Mutating a minibinder against a DUF2147 domain-containing protein

The target is a DUF2147 domain-containing protein from Fulvitalea axinellae.

Target sequence: MRNFLSVFFVLFASVSFAGNPKSKGIAGQWDIKGQNYTAIYQMDAYRGKYYGRLIEYTQAGKTIKGGKEDYFISDVQKSKGGGFIGKFYTPDGKEHKFTLTWKSDTELEAKIDIGGKISVEQWTKRK

Starting binder sequence: MRSRRARRRAERGLPPMGDGVPSLAKNEELSDKYFDILVRYYDAEDEELDALEEELIAAYEEILAAASQ

Predicted structure:
Amino acid sequence: MRNFLSVFFVLFASVSFAGNPKSKGIAGQWDIKGQNYTAIYQMDAYRGKYYGRLIEYTQAGKTIKGGKEDYFISDVQKSKGGGFIGKFYTPDGKEHKFTLTWKSDTELEAKIDIGGKISVEQWTKRK
Amino acid sequence: MRSRRARRRAERGLPPMGDGVPSLAKNEELSDKYFDILVRYYDAEDEELDALEEELIAAYEEILAAASQ
């Protein structure tokens, strides 16, 4: 008399998603949404930093086109938190702290510190 | 190579200027005033640019003053 007992074990290996958060560059064009305006900025990589210029700006149904070398965002570089920090210039020529924080693979939130008041823009990567 | 505006600012020893106003202008009238001047600046002749830039800066300073309430 022979008894065979088979125990089938289904081992489910958990697939750990161990993707590294990638340090993404920010070069290229971005759609900008501000409080009562929209814009397009171009971020250019240069010598390990990024510089931003206006492509176009729209408010109240009117659009202006930016100048080719009017860089008003400068010296943007990676921060320890995985975002970016740099400088933003306002119409009076003054320099302000500027931060970018990733919201998704294609979205950044920009914060500009103008004399203690925080101005916010939403940036969406253009194709 | 350079835009008219960038060239004239550089000749005056001024840093680059942002064309947009960050979201500080809660008063739509002040925001519209600033933007109307900006449109004129983009359309202006070279000899008008210095005066229009002064108008832009003054309108921006009004926005700042209103935002510091």
């Amino acid at each position: 008399m022979r008894n065979f007992l088979s125990v089938f074990f289904v081992l489910f290996a958990s697939v750990s998603f161990a993707g590294n958060p990638k340090s993404k560059g920010i070069a290229g064009q971005w759609d900008i949404k501000g409080q009562n305006y929209t814009a397009i900025y171009q971020m250019d990589a240069y010598r390990g930093k990024y510089y931003g210029r206006l492509i176009e700006y729209t408010q109240a149904g009117k659009t202006i086109k930016g100048g080719k070398e009017d860089y008003f965002i400068s010296d943007v570089q990676k921060s320890k938190g995985g975002g970016f920090i740099g400088k933003f210039y306002t119409p009076d020529g003054k320099e302000h702290k500027f931060t970018l924080t990733w919201k998704s693979d294609t979205e950044l939130e920009a914060k500009i510190d103008i004399g203690g008041k925080i101005s916010v823009e939403q940036w969406t990567k253009r194709k | 190579m350079r835009s008219r505006r960038a060239r004239r600012r550089a000749e005056r020893g001024l840093p680059p200027m942002g064309d947009g106003v960050p979201s500080l202008a809660k008063n739509e009238e002040l925001s519209d005033k600033y933007f109307d001047i900006l449109v004129r600046y983009y359309d202006a002749e070279d000899e008008e640019l210095d005066a229009l830039e002064e108008e832009l800066i003054a309108a921006y300073e009004e926005i700042l003053a209103a935002a510091s309430q």

All structures and outcomes here are computed predictions, and none has been checked by experiment.

The first mutant carries p.Lys26Asn, which is predicted to be harmful relative to the starting design. Binder Lys26 lies in a loop and only grazes target Gln35. With the shorter, uncharged asparagine, the binder has no reliable modelled position, a result that so faint a contact does not explain.

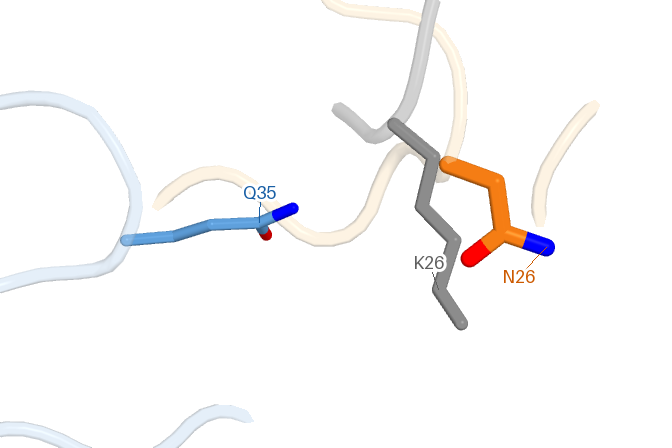
Binder p.Lys26Asn beside target Gln35, with the old side chain gray, the new one orange and the target blue. The close-ups each come from a single predicted structure, whose polar contacts are dashed; a bond that most other predictions lack is treated as absent in the text.

Together, p.Pro15Glu and p.Tyr60Trp are predicted to be harmless, with no gain. In the binder, loop residue Pro15 rests on target Gly93, and Tyr60 in helix 3 lies against target Thr90, Pro91 and Asp92. The mutant's placement is uncertain, so its contacts cannot be read, and the starting design stays.

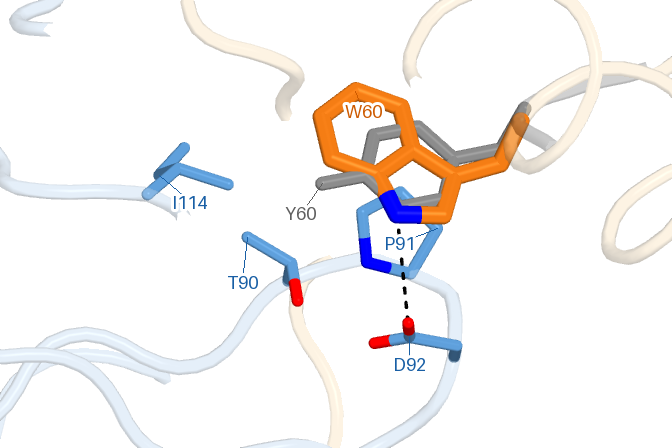
Binder p.Tyr60Trp with target Thr90, Pro91, Asp92 and Ile114.

The mutation p.Arg2Gln is predicted to be tolerated, leaving the design about level. Arg2, in the binder's N-terminal loop, brushes target Glu69. Glutamine brushes target Gly67, Glu69 and Asp70, while binder Ala6 settles against Asp70. The positive charge seems dispensable, but the mutation is not kept.

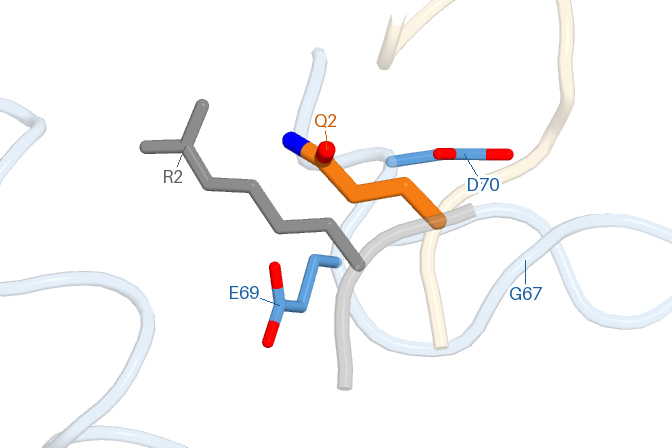
Binder p.Arg2Gln with target Gly67, Glu69 and Asp70.

On its own, p.Tyr60Phe is predicted to be helpful. Phenylalanine covers the same target Thr90, Pro91 and Asp92, suggesting that the ring serves without its hydroxyl. Elsewhere, binder Arg9 gains a hydrogen bond to the target Pro91 backbone, and binder Asp19 meets target Tyr57. Binder Pro22 leaves target Ile114, and binder Ser23 rearranges its hydrogen bonds. This mutant becomes the best design so far.

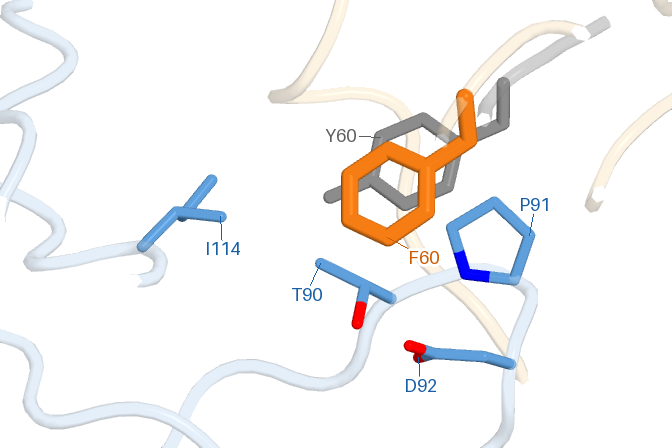
Binder p.Tyr60Phe with target Thr90, Pro91, Asp92 and Ile114.

Added to that design, p.Met17Arg is predicted to be damaging. Binder loop residue Met17 sits against target Pro91; arginine does too, and also hydrogen-bonds to its backbone. However, binder Arg9 loses its own bond there, binder Ser3 loses its bond to target Asp70, and binder Asp19 leaves target Tyr57. These losses may outweigh new contacts from binder Ser23 and Asp32.

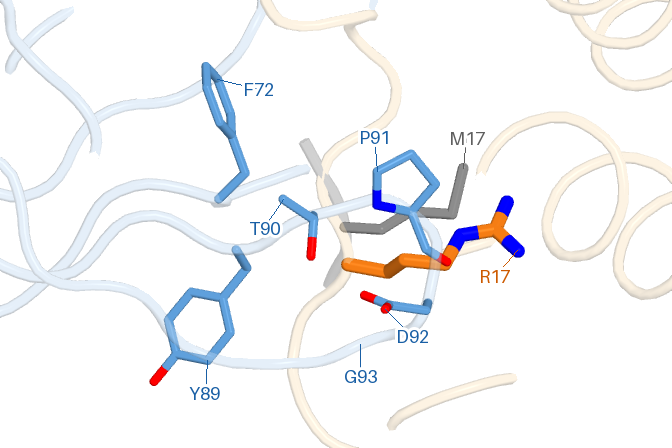
Binder p.Met17Arg with target Tyr89, Thr90, Pro91 and Asp92.

The pair p.Ala6Glu and p.Ala25Met is predicted to be harmful. Binder Ala6 in helix 1 lightly touches target Asp70, as binder loop residue Ala25 does target Gln35. The mutant has no dependable docking arrangement. Glutamate might be repelled by Asp70, but either mutation could be responsible.

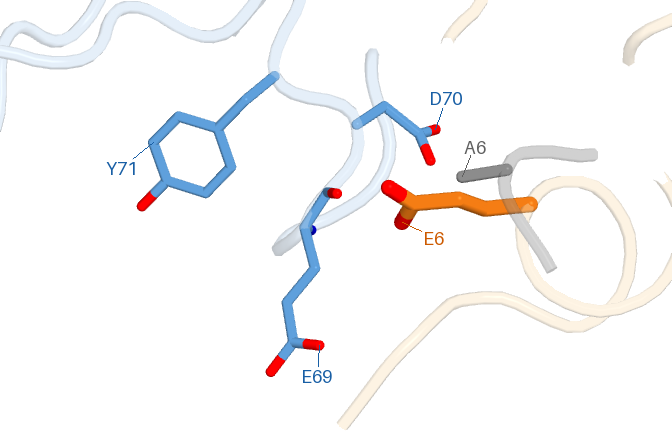
Binder p.Ala6Glu with target Glu69, Asp70 and Tyr71.

With p.Tyr42Leu, the effect is predicted to be very damaging. Tyr42, in binder helix 2, spreads across target Leu54, Ile64 and Lys65, whereas the leucine mutant cannot be placed with confidence. Leucine is hydrophobic too, but probably lacks the reach and flat face needed to cover this patch.

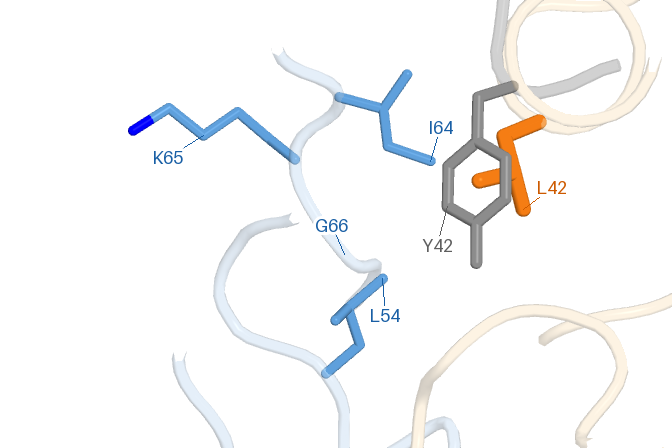
Binder p.Tyr42Leu, overlaid on the earlier design's pose, with target Leu54, Ile64 and Lys65.

The mutation p.Pro22Glu is predicted to be advantageous. In the best design so far, binder loop residue Pro22 only skims target Asn36, Tyr57 and Gln59. Glutamate hydrogen-bonds to Tyr57 and lies along Gln59, while neighbouring binder Val21 gains contact with target Phe88. A longer side chain that accepts hydrogen bonds seems to suit this polar spot. The mutation is carried forward alongside p.Tyr60Phe.

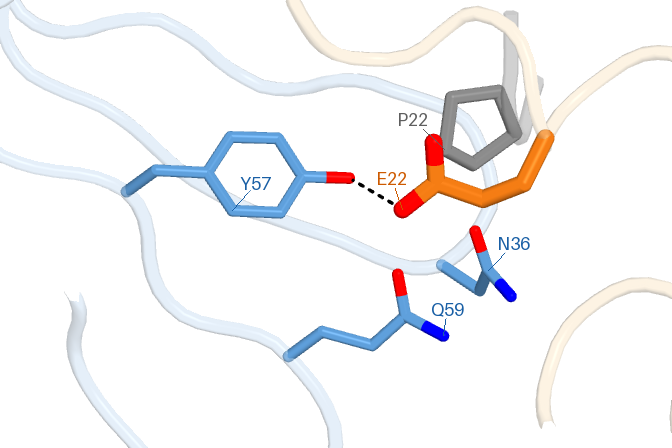
Binder p.Pro22Glu with target Asn36, Tyr57 and Gln59.

Next, p.Leu14Phe is predicted to be very harmful. Binder loop residue Leu14 makes only glancing contact with target Asp92 and Gly93, and the mutant has no trustworthy bound arrangement. Leucine's particular shape may help organize the loop, though the contacts alone do not explain so large an effect.

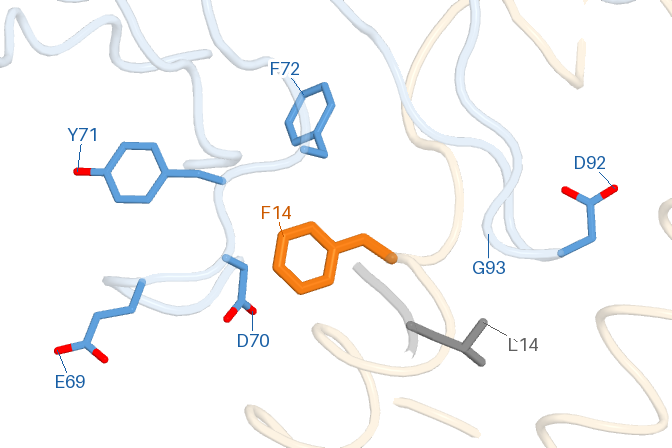
Binder p.Leu14Phe, overlaid on the earlier design's pose, with target Asp70, Tyr71, Asp92 and Gly93.

The mutant with p.Phe35Met is predicted to be severely damaged. From binder helix 2, Phe35 presses against target Tyr57, Gln59 and Lys62; with methionine, the binder's position becomes uncertain. A flexible chain is probably a poor substitute for a rigid ring that spans an aromatic neighbour and the stems of long polar side chains.

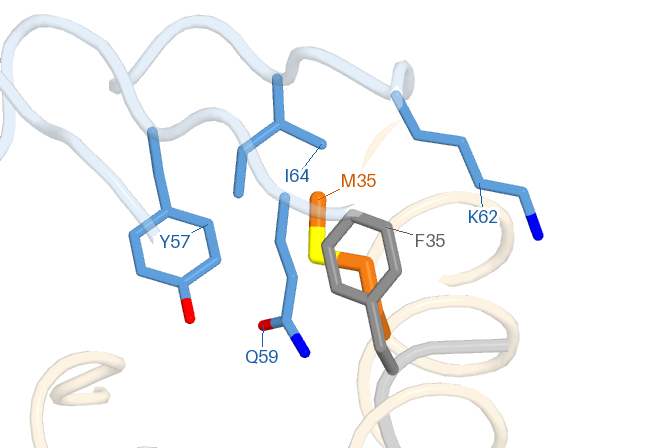
Binder p.Phe35Met with target Tyr57, Gln59, Lys62 and Ile64.

For p.Leu24Arg, the change is predicted to be highly harmful. Binder loop residue Leu24 nestles against target Ile114, Lys117 and Ser119, and no reliable complex emerges with arginine. The likely cost is twofold: a hydrophobic partner for Ile114 is lost, and a positive charge arrives near Lys117.

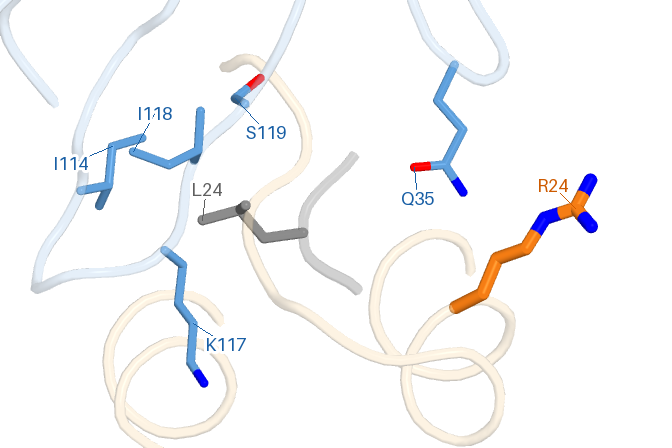
Binder p.Leu24Arg, overlaid on the earlier design's pose, with target Ile114, Lys117 and Ser119.

Combining p.Leu38Ile and p.Val39Ile is predicted to be very damaging. In binder helix 2, Leu38 leans on target Ile64, while Val39 just reaches target Lys62 and Ile64. The mutant's placement is unresolved. Both mutations preserve hydrophobicity, so shape may matter here, although their effects cannot be separated.

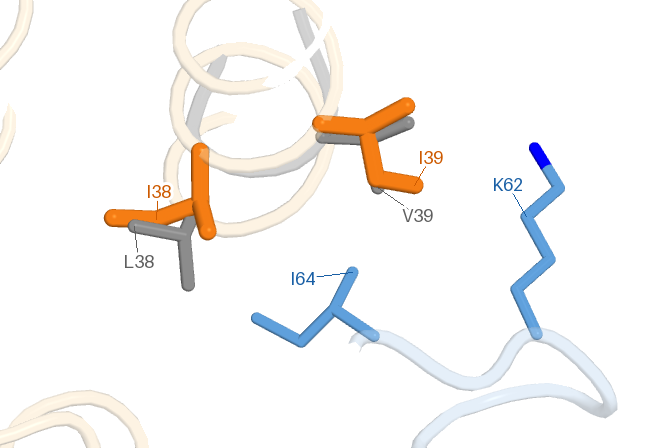
Binder p.Leu38Ile and p.Val39Ile with target Lys62 and Ile64.

Alone, p.Val39Glu is predicted to be strongly harmful. Binder Val39's light contacts with target Lys62 and Ile64 give way to an uncertain pose. Glutamate could in principle pair with the lysine, but this position beside Ile64 may instead favor a compact, nonpolar side chain.

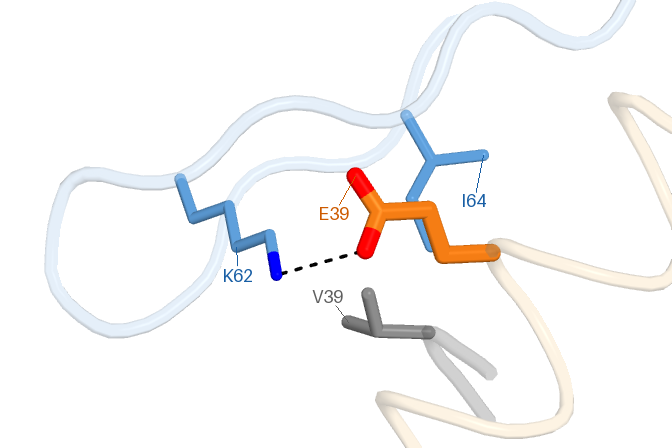
Binder p.Val39Glu with target Lys62 and Ile64.

Back at the binder's N-terminus, p.Arg2Glu is predicted to be harmful. Where arginine brushes target Glu69, glutamate lies against it, bringing two negative charges together. Binder Ser3 gains contact with target Gly67, evidently without making up the difference. Since neutral glutamine is tolerated here, repulsion is a likelier explanation than loss of the positive charge.

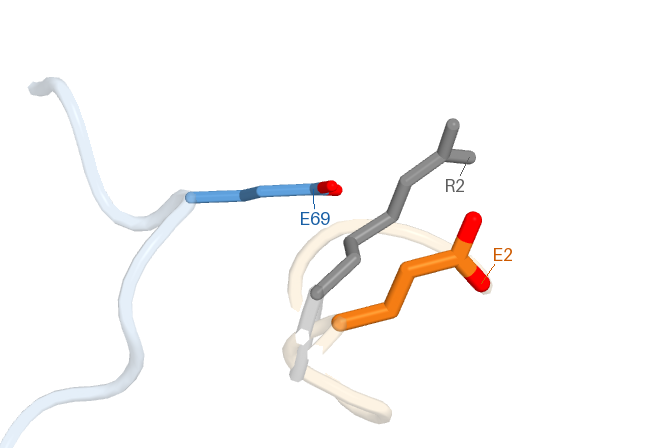
Binder p.Arg2Glu with target Glu69.

The combination of p.Pro16Ser and p.Tyr34Ile is predicted to be severely damaging. Binder loop residue Pro16 rests on target Asp70 and Tyr71, and Tyr34 in binder helix 2 meets target Pro91. The mutant cannot be docked reliably. Each mutation removes a ring from a proline–aromatic pairing, often a favorable contact, so either or both could matter.

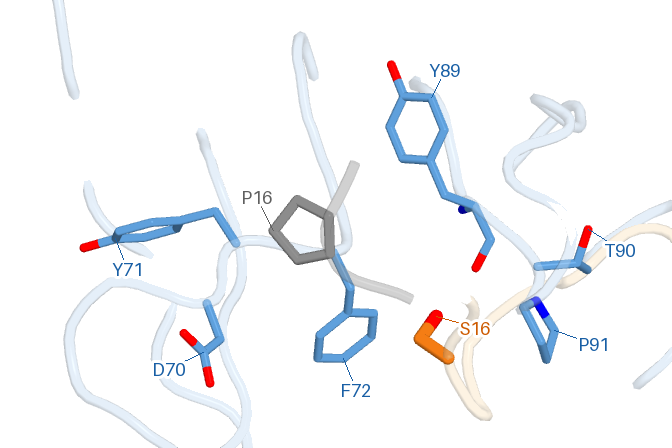
Binder p.Pro16Ser, overlaid on the earlier design's pose, with target Asp70, Tyr71 and Pro91.

Introduced together, p.Leu14Met and p.Ala67Glu are predicted to be very harmful. In the binder loop, methionine grazes target Asp92 and Gly93 as leucine does, and also Pro91. In binder helix 3, Glu67 retains alanine's contact and backbone hydrogen bond with target Lys117. Binder Glu22 shifts its packing from target Gln59 to Tyr57. These modest differences do not account for the outcome.

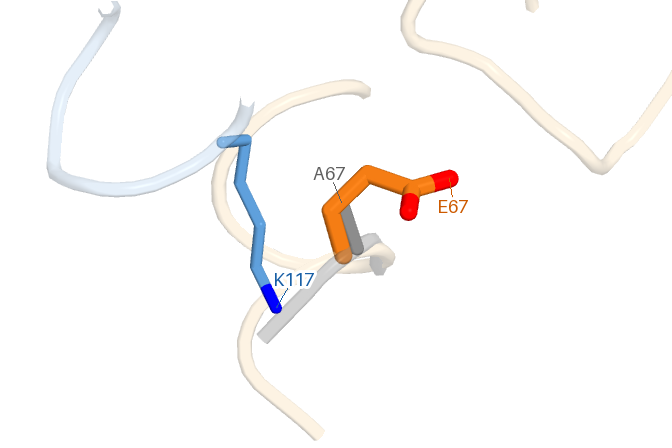
Binder p.Ala67Glu with target Lys117.

The pair p.Asp19Val and p.Glu45Pro is predicted to be highly advantageous. Binder loop residue Asp19 contacts target Tyr57, whereas valine fits against target Tyr41, Leu54 and Tyr57, a largely nonpolar patch that plausibly suits it better than a charge. Binder Leu38 also reaches Tyr57, while binder Glu22 leaves target Gln59. Binder loop position 45 has no steady target contact as either residue, but proline could stiffen the loop, so the gain belongs to the pair. Both mutations are kept.

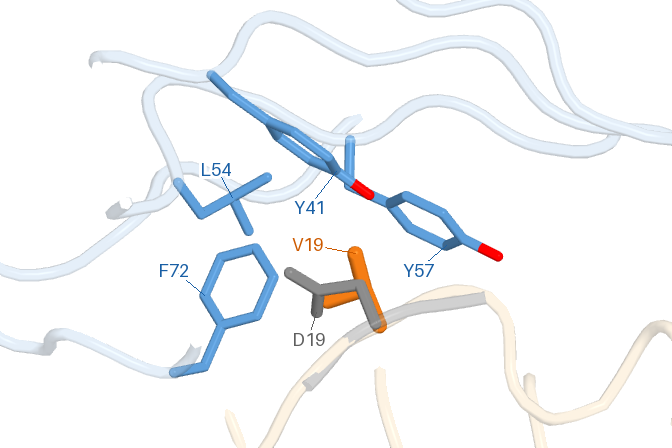
Binder p.Asp19Val with target Tyr41, Leu54, Tyr57 and Phe72.

This mutant is the best overall, carrying p.Asp19Val, p.Pro22Glu, p.Glu45Pro and p.Tyr60Phe. It is predicted to be far better than the starting design, with a confidently modelled interface.

Final binder sequence: MRSRRARRRAERGLPPMGVGVESLAKNEELSDKYFDILVRYYDAPDEELDALEEELIAAFEEILAAASQ

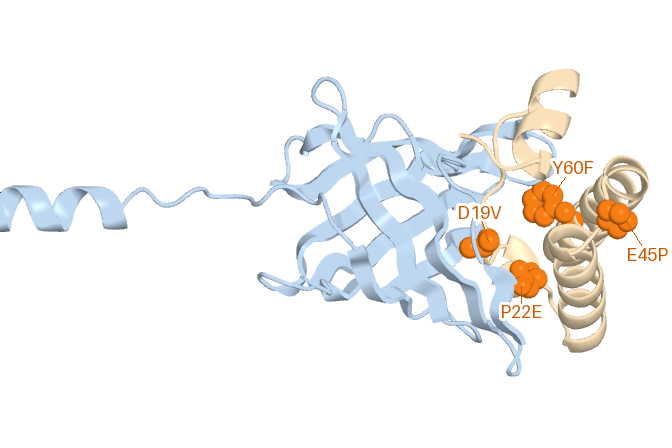
The final complex, with the target pale blue, the binder pale orange and side chains that differ from the start as orange spheres.

The predictions favor a binder that covers the target's strands with well-fitted hydrophobic side chains. In the binder's long loop, Val19 meets target Tyr41, Leu54 and Tyr57, Val21 meets target Phe88, and Leu24 meets target Ile114. Binder Glu22 supplies a hydrogen bond to target Tyr57. Helix 2 does best with aromatic rings at Phe35 and Tyr42, and with Leu38 and Val39 retained near target Ile64.

Around target Pro91, the favored design places binder Met17, Tyr34, Ile57 and Phe60, with Arg9 hydrogen-bonding to the target backbone. Binder Gly18 pairs backbone to backbone with target Tyr89, and binder Pro16 rests on target Tyr71.

The predictions argue against negative charge beside target Glu69, arginine at binder positions 17 or 24, glutamate at 39, and non-aromatic replacements at 35 or 42. They also favor keeping binder Leu14 and Lys26, whose light contacts understate their apparent importance.